# Fitting a minibinder to a DUF2501 protein

How does a helical binder cover a surface where oily side chains lie among glutamines and serines? Burying carbon is favorable, but a polar group cut off from water needs a new hydrogen-bond partner. That is the problem posed by this site on a DUF2501 domain-containing protein from the Brucella/Ochrobactrum group. All structures and binding effects here are computed, not measured.

Target sequence: MKNAGICAFILASATAGSAMAQGQATQQMTPEALYKAAQNQLGIVEYCKDKGFATQEDIDSQQSIMKIMQAPADKSGLEEAQAAGKKGVVQSMGQETDVEDYAKTSGKSVEPFCQQITSAIKQAAAQLPK

Starting minibinder, 89 residues: MSKFEKIKKRYVKLLEALAKEYEKDNKEVYNEKKEIIKELEKAKDISEIKKVIQKAIKKVEKKIPKGIEFFNMEYILGVILEIIEKEEK

Folding the sequences together gives this model.
Amino acid sequence: MKNAGICAFILASATAGSAMAQGQATQQMTPEALYKAAQNQLGIVEYCKDKGFATQEDIDSQQSIMKIMQAPADKSGLEEAQAAGKKGVVQSMGQETDVEDYAKTSGKSVEPFCQQITSAIKQAAAQLPK
Amino acid sequence: MSKFEKIKKRYVKLLEALAKEYEKDNKEVYNEKKEIIKELEKAKDISEIKKVIQKAIKKVEKKIPKGIEFFNMEYILGVILEIIEKEEK
């Protein structure tokens, strides 16, 4: 803050060493990661419904999409992913974003976010094999 | 129409509809979906369709820090890939 440059070399080392490399790790979309994302997305649709921006039909559509996925043998973390979504927290590849904070920072409300998610889910569900 | 042609037409149509929702709201998301559509139009079989989607997933994944709209796009692309893989069996 007030250290103009006299200790620049030492401070640069200290700042570089604090939180290096956390959070930018590249993640692969495995079937397990996709299913966990689907659990979180189900929670997000429930959150949107509680806000008045989604319906039970949207929840049903997300559940129908999940029926074609291969559920992982290891169920750890799935219930927590859905619970986070119900609180409006998007979980993506080890990152978390609170939808209300994101909307506020972007100068928007939660409503267009919910509408875009439910529109995508509805259109994808319409393509499911019957 | 062949299974390949049905799958191609289906997901071109789906992505066109989703892209249209962003045309005025988020130009970068709109453009990413339009690029995927262009690549899908060039695909000559189901294997190439899956490769286009897999490549798009990787590209969009790097953009997630810019906004959760890119996570939503990644998720839907993953769903499409799963549907295609189930239809091949």

Each trial alters the current lead, the best design so far. Swapped residues always belong to the binder.

## 1. Positions 68, 75 and 82

Binder Ile68 rests against target Val90, Thr97, Tyr102 and Phe113. Binder Tyr75 lies among target Leu34, Ala37, Ala38, Gln41 and Met69 and hydrogen-bonds to Gln62, while binder Glu82 meets target Leu34. What follows from arginine in place of Ile68, phenylalanine in place of Tyr75 and lysine in place of Glu82?

Prediction: Binding is greatly reduced. Arg68 leaves the aromatic patch to hydrogen-bond with target Gln41, Phe75 lacks the hydroxyl for target Gln62, and Lys82 makes little contact. Any of these could contribute.

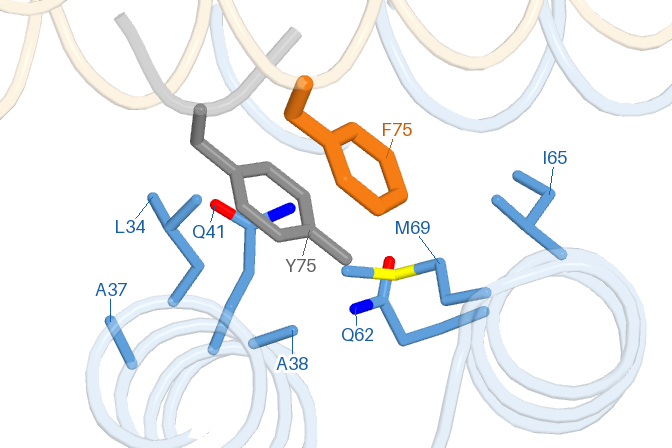
Phenylalanine (orange) in place of Tyr75 (gray), with target residues including Gln62, Ile65 and Met69 in blue. Each close-up shows one of several predicted models, with close polar atoms joined by dashes; the text counts only contacts that most of the models share.

## 2. Positions 10, 68 and 78

Binder Arg10 touches target Gln127, Ile68 covers the aromatic patch, and Gly78 grazes target Leu34. What about leucine in place of Arg10, phenylalanine in place of Ile68 and arginine in place of Gly78?

Prediction: The variant is expected to bind much more weakly. No reliable bound arrangement emerges, so contacts cannot explain the loss.

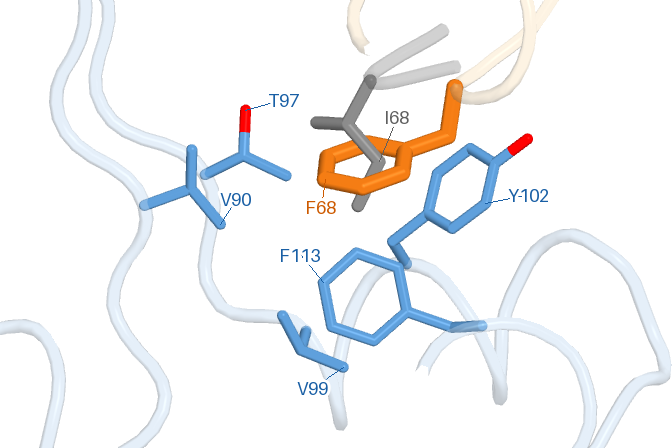
Phenylalanine in place of Ile68, with target Val90, Tyr102 and Phe113.

## 3. Positions 22 and 57

Binder Tyr22 leans on target Gln116, and Ile57 only brushes target Met29. How much changes with phenylalanine in place of Tyr22 and valine in place of Ile57?

Prediction: Binding is sharply reduced. Phe22 nearly loses target Gln116, Val57 meets target Met93, and binder Tyr75 loses target Leu34. These small swaps may unsettle packing well beyond their own positions.

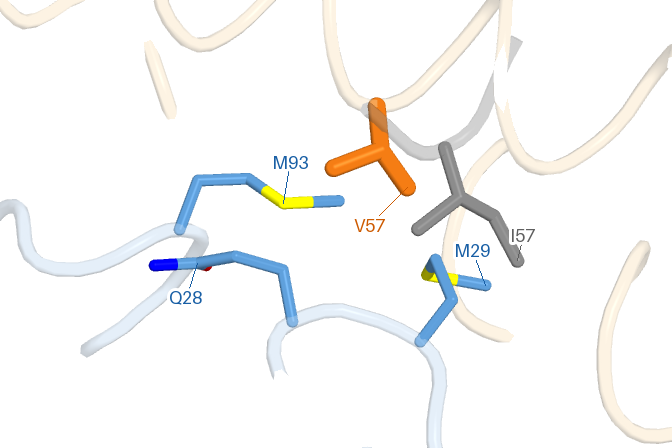
Valine in place of Ile57 near target Met29 and Met93, with the old binder overlaid on the new pose.

## 4. Positions 22, 75 and 82

Binder Tyr22 contacts target Gln116, Tyr75 fills the pocket by target Gln62, and Glu82 touches target Leu34. What happens with leucine in place of Tyr22, valine in place of Tyr75 and leucine in place of Glu82?

Prediction: The design is modelled to bind far more weakly. Leu22 keeps its partner and Leu82 finds target Met69, but Val75 retains only target Gln41. The binder shifts, losing contacts with target Ser119 and Gln127. Valine may be too short for the pocket.

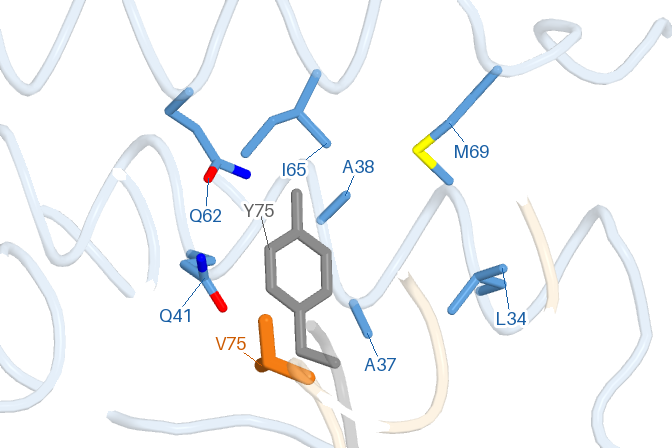
Valine in place of Tyr75, with target Leu34, Gln41 and Gln62.

## 5. Positions 14 and 17

On the binder's first helix, Leu14 lies against target Gln123 and Gln127, while Ala17 just reaches target Gln123. What comes of tyrosine in place of Leu14 and arginine in place of Ala17?

Prediction: Binding is reduced. Tyr14 hydrogen-bonds to the backbone of target Ala120 and trades target Gln127 for Ala124, and Arg17 settles against target Gln123. These contacts do not readily explain the decline.

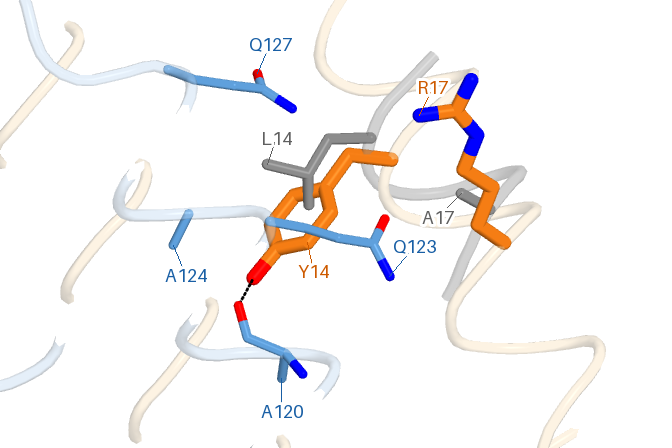
Tyrosine in place of Leu14 and arginine in place of Ala17, with target Ala120, Gln123 and Gln127.

## 6. Positions 68 and 78

In the binder's fourth helix, Ile68 covers the aromatic patch and Gly78 hardly reaches target Leu34. What is the effect of proline in place of Ile68 and arginine in place of Gly78?

Prediction: Binding is improved, and both swaps enter the current lead. Pro68 keeps target Thr97, Tyr102 and Phe113, while Arg78 stretches along target Met29 and Leu34. Proline often suits helix starts and aromatic neighbors, and arginine offers surface that glycine lacks, so either could help. Arg78 also appears in trial 2, so it does not guarantee a gain.

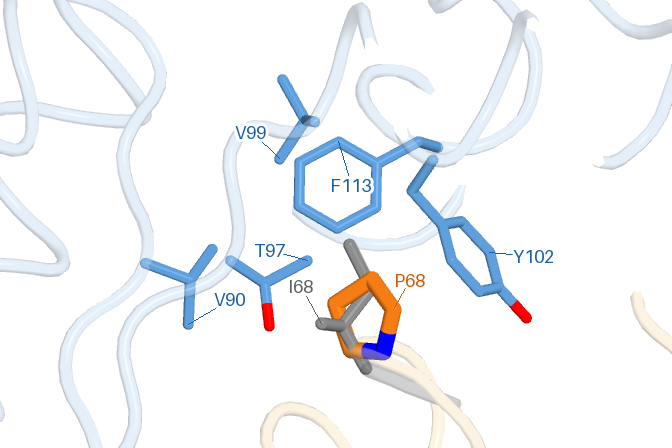
Proline in place of Ile68, with target Thr97, Tyr102 and Phe113.

## 7. Positions 74 and 75

Binder Glu74 skims target Met29, Ser92 and Met93, while Tyr75 still hydrogen-bonds to target Gln62. How does the design fare with aspartate in place of Glu74 and leucine in place of Tyr75?

Prediction: Much weaker binding is expected. Asp74 has no lasting partner, and Leu75 only grazes the pocket. Oiliness alone seems a poor substitute for tyrosine's reach and hydroxyl.

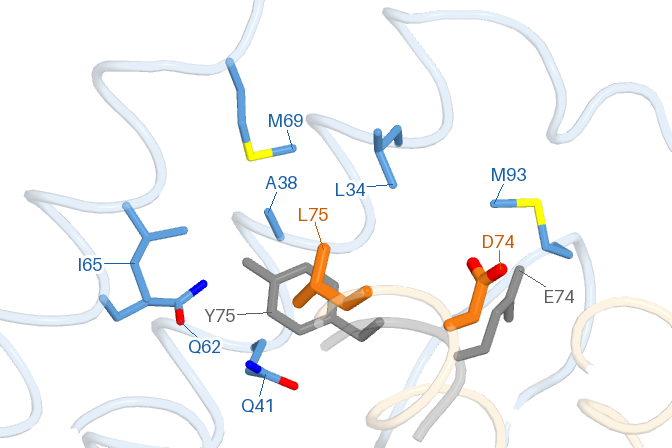
Leucine in place of Tyr75 and aspartate in place of Glu74, with target Leu34, Gln62 and Met93.

## 8. Positions 10 and 64

Binder Arg10 hydrogen-bonds to target Gln127, and Ile64 lightly touches target Ser92, Met93 and Gln95. What results from asparagine in place of Arg10 and aspartate in place of Ile64?

Prediction: Binding is greatly reduced. Asn10 scarcely reaches target Gln127, and Asp64 holds no steady contact. The binder moves, and its Asp25 loses polar links to target Lys108 and Gln116. Lost reach, a new charge or both may be responsible.

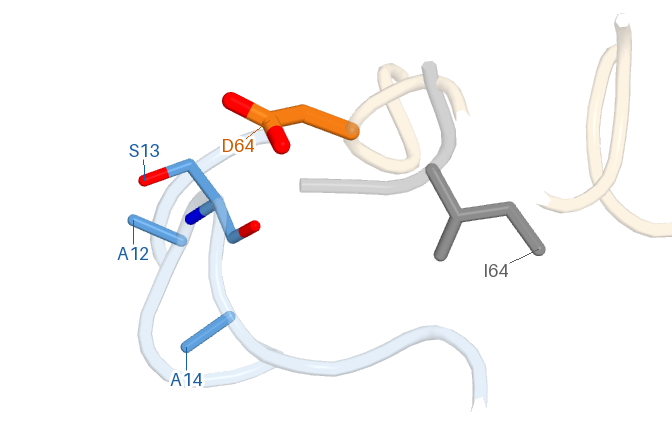
Aspartate in place of Ile64, with target Ala12, Ser13 and Ala14 and the old binder overlaid on the new pose.

## 9. Positions 21 and 78

Binder Glu21 hydrogen-bonds to target Ser119, and Arg78 lies along target Met29 and Leu34. What about glutamine in place of Glu21 and lysine in place of Arg78?

Prediction: The variant is expected to bind more weakly. Both positions keep their partners, and Gln21 adds target Gln116, so the contacts leave the result unexplained.

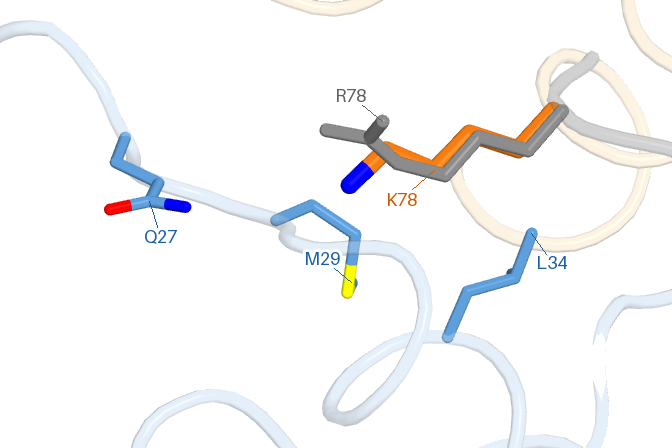
Lysine in place of Arg78, with target Gln27, Met29 and Leu34.

## 10. Positions 69 and 83

Binder Glu69 hydrogen-bonds to target Tyr102, and Ile83 rests on target Gln127 and Leu128. What happens with proline in place of Glu69 and valine in place of Ile83?

Prediction: Binding is severely reduced. The binder cannot be placed with confidence, leaving the role of each swap unknown.

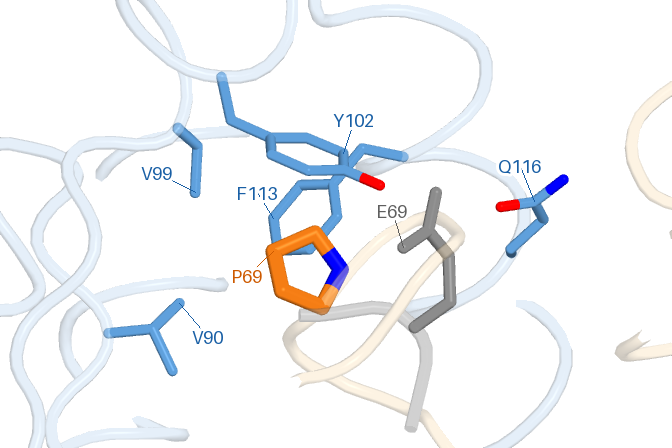
Proline in place of Glu69, overlaid on the earlier design's pose near target Tyr102 and Phe113.

## 11. Positions 78, 83 and 86

Binder Arg78 meets target Met29 and Leu34, Ile83 meets target Gln127 and Leu128, and Lys86 meets target Ile68. What follows from tyrosine in place of Arg78, tryptophan in place of Ile83 and tyrosine in place of Lys86?

Prediction: The design is computed to bind far more weakly. Tyr78 hydrogen-bonds to the backbone of target Met29, and Trp83 and Tyr86 both reach target Ile68 and Pro129. Yet binder Tyr11 and Asp25 lose contacts, suggesting that the bulky rings disturb the first helix's fit.

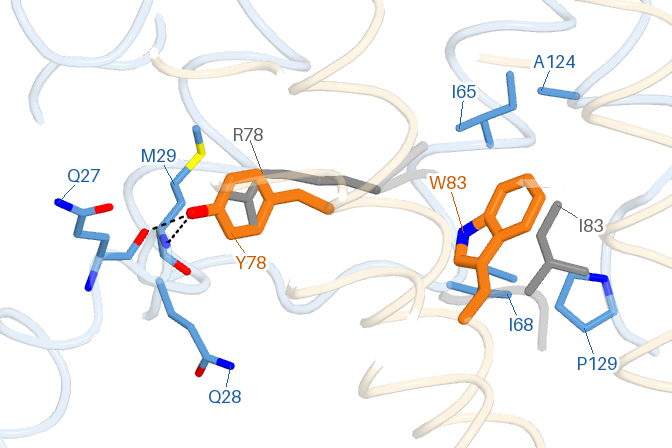
Tryptophan in place of Ile83 and tyrosine in place of Arg78, with target Met29, Ile68 and Pro129.

## 12. Positions 75 and 76

Binder Tyr75 occupies its pocket, and Ile76 touches target Ala120. What comes of aspartate in place of Tyr75 and valine in place of Ile76?

Prediction: Binding is greatly reduced. With no dependable pose, any reason is tentative, but burying a carboxylate in this partly oily pocket would probably be costly.

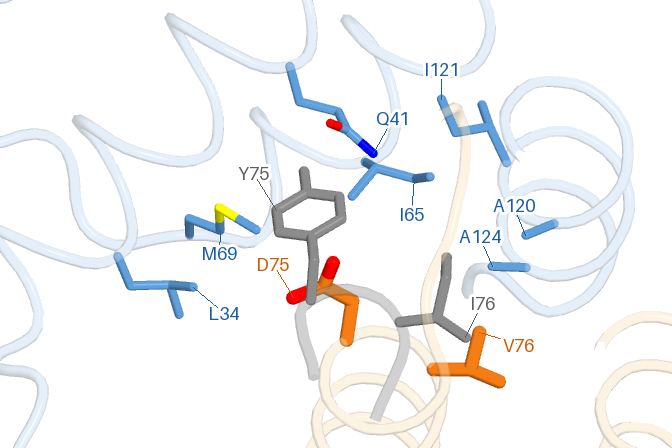
Aspartate in place of Tyr75 and valine in place of Ile76, overlaid on the earlier design's pose near target Leu34, Met69 and Ala120.

## 13. Positions 68 and 75

Binder Pro68 sits against target Thr97, Tyr102 and Phe113, and Tyr75 hydrogen-bonds to target Gln62. How does the design respond to leucine in place of Pro68 and phenylalanine in place of Tyr75?

Prediction: It is expected to bind much more weakly. Leu68 keeps the patch and adds target Val90, while Phe75 gains target Ile65 but loses Leu34, Gln41 and Gln62. The missing hydroxyl may matter, as may the loss of proline's rigidity.

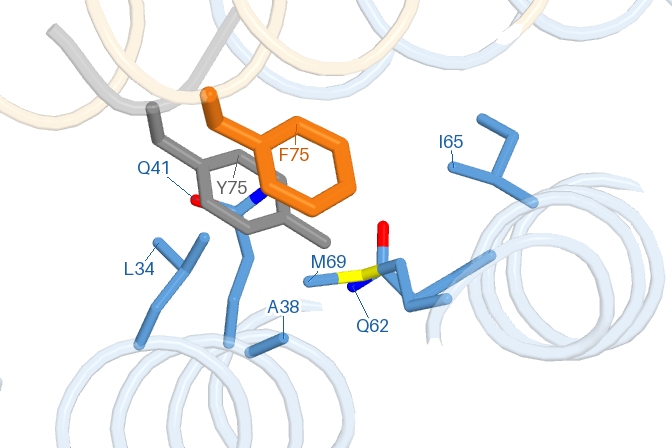
Phenylalanine in place of Tyr75, with target Ala38, Ile65 and Met69.

## 14. Positions 71 and 75

Binder Phe71 contacts target Ala37, Val90 and Ser92, a helical turn from the pocket-filling Tyr75. What is the effect of tyrosine in place of Phe71 and phenylalanine in place of Tyr75?

Prediction: Binding is sharply reduced. Tyr71 keeps its neighbors and hydrogen-bonds to the backbone of target Ala37. Phe75 retains most of the pocket but not target Gln62. This again points toward the hydroxyl of Tyr75, although Tyr71 may share the blame.

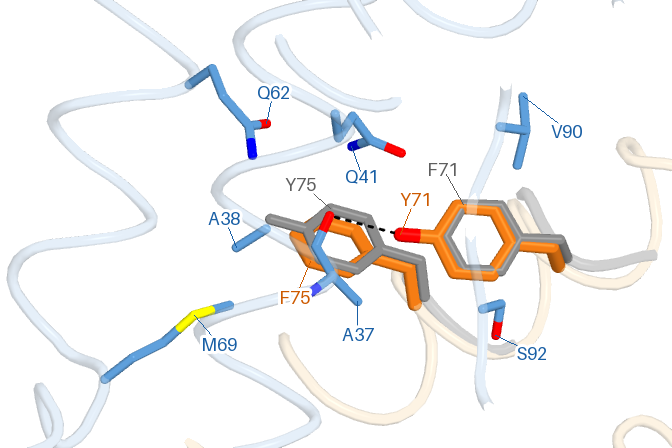
Phenylalanine in place of Tyr75 and tyrosine in place of Phe71, with target Ala37, Gln62 and Val90.

## 15. Positions 17 and 75

Binder Ala17 brushes target Gln123, and Tyr75 spans target Leu34, Ala38, Gln41, Gln62 and Met69. What about isoleucine in place of both Ala17 and Tyr75?

Prediction: Far weaker binding is expected. Ile17 still only brushes target Gln123, and Ile75 keeps just target Met69. A short, branched side chain apparently cannot span this pocket.

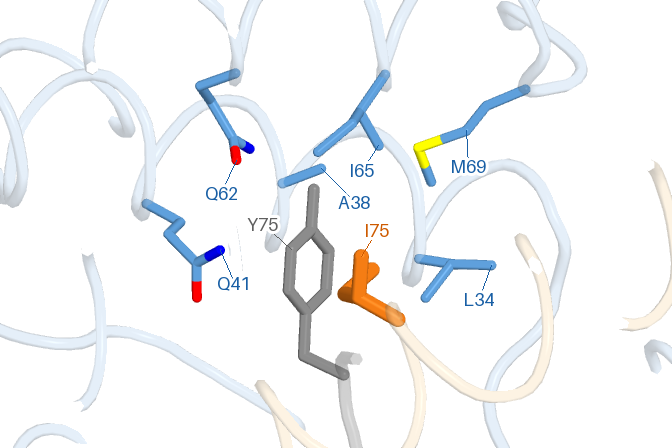
Isoleucine in place of Tyr75, with target Leu34, Gln62 and Met69.

## 16. Positions 69, 71 and 74

Binder Glu69 hydrogen-bonds to target Tyr102, Phe71 lies against target Ala37, Val90 and Ser92, and Glu74 skims target Met29, Ser92 and Met93. What results from proline in place of Glu69 and glutamine in place of both Phe71 and Glu74?

Prediction: The design is expected to bind more tightly and becomes the current lead. In a shifted pose, Pro69 rests on target Tyr102 and Gln74 on target Met93. Gln71 hydrogen-bonds to target Thr97 and to the backbone of target Ser92 and Gln95. Its amide may satisfy polar groups on these strands as phenylalanine cannot, though no swap is isolated. Pro69 also occurs in trial 10, so its companions seem to matter.

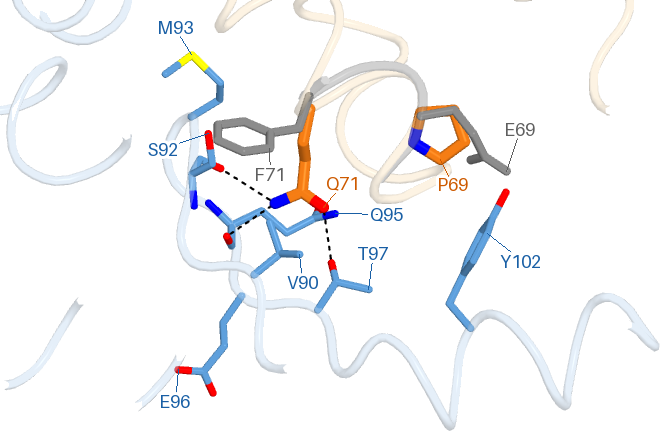
Glutamine in place of Phe71 and proline in place of Glu69, with target Ser92, Gln95, Thr97 and Tyr102.

## 17. Positions 61 and 82

Binder Glu61 grazes target Gln27, and Glu82 leans on target Leu34. What happens with isoleucine in place of Glu61 and leucine in place of Glu82?

Prediction: Binding is essentially unchanged, so the current lead stays. Ile61 meets target Met29 and Met93, while Leu82 makes only glancing contacts. Gains and losses may cancel.

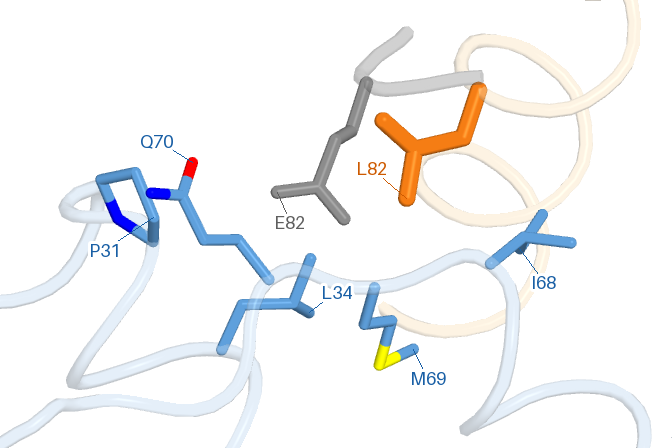
Leucine in place of Glu82, with target Leu34, Ile68 and Met69.

## What the target wants

The best design overall comes from trial 16 and carries Pro68, Pro69, Gln71, Gln74 and Arg78.

Final sequence: MSKFEKIKKRYVKLLEALAKEYEKDNKEVYNEKKEIIKELEKAKDISEIKKVIQKAIKKVEKKIPKGPPFQNMQYILRVILEIIEKEEK

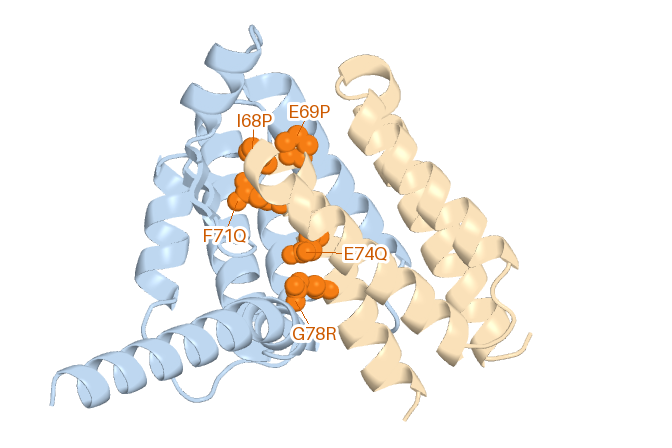
The final complex, with the target pale blue, the binder pale orange and the changed side chains as orange spheres.

The predictions favor an interface built around the binder's fourth helix, with tyrosine at position 75 among target Leu34, Ala38 and Gln41. Every variant replacing it is predicted to bind much more weakly, though each carries other swaps. Its hydrogen bond to target Gln62 is absent from the final pose, so that bond may be only part of its value.

Along the same helix, the favored combination has prolines at 68 and 69 against the aromatic patch, glutamines at 71 and 74 facing the target's strands and Met93, and arginine at 78 over target Leu34. Binder Ile83 covers target Ile68, Leu128 and Pro129. The first helix supplies a second contact strip, with binder Arg10 reaching target Gln127, Leu14, Leu18 and Tyr22 packing along the same target helix, and binder Asp25 pairing with target Lys108.

The predictions disfavor combinations that shorten these side chains, crowd positions 78, 83 and 86 with aromatic rings, or put aspartate at 64 or 75. They appear to reward side chains of fitting length and polarity more than added contact alone.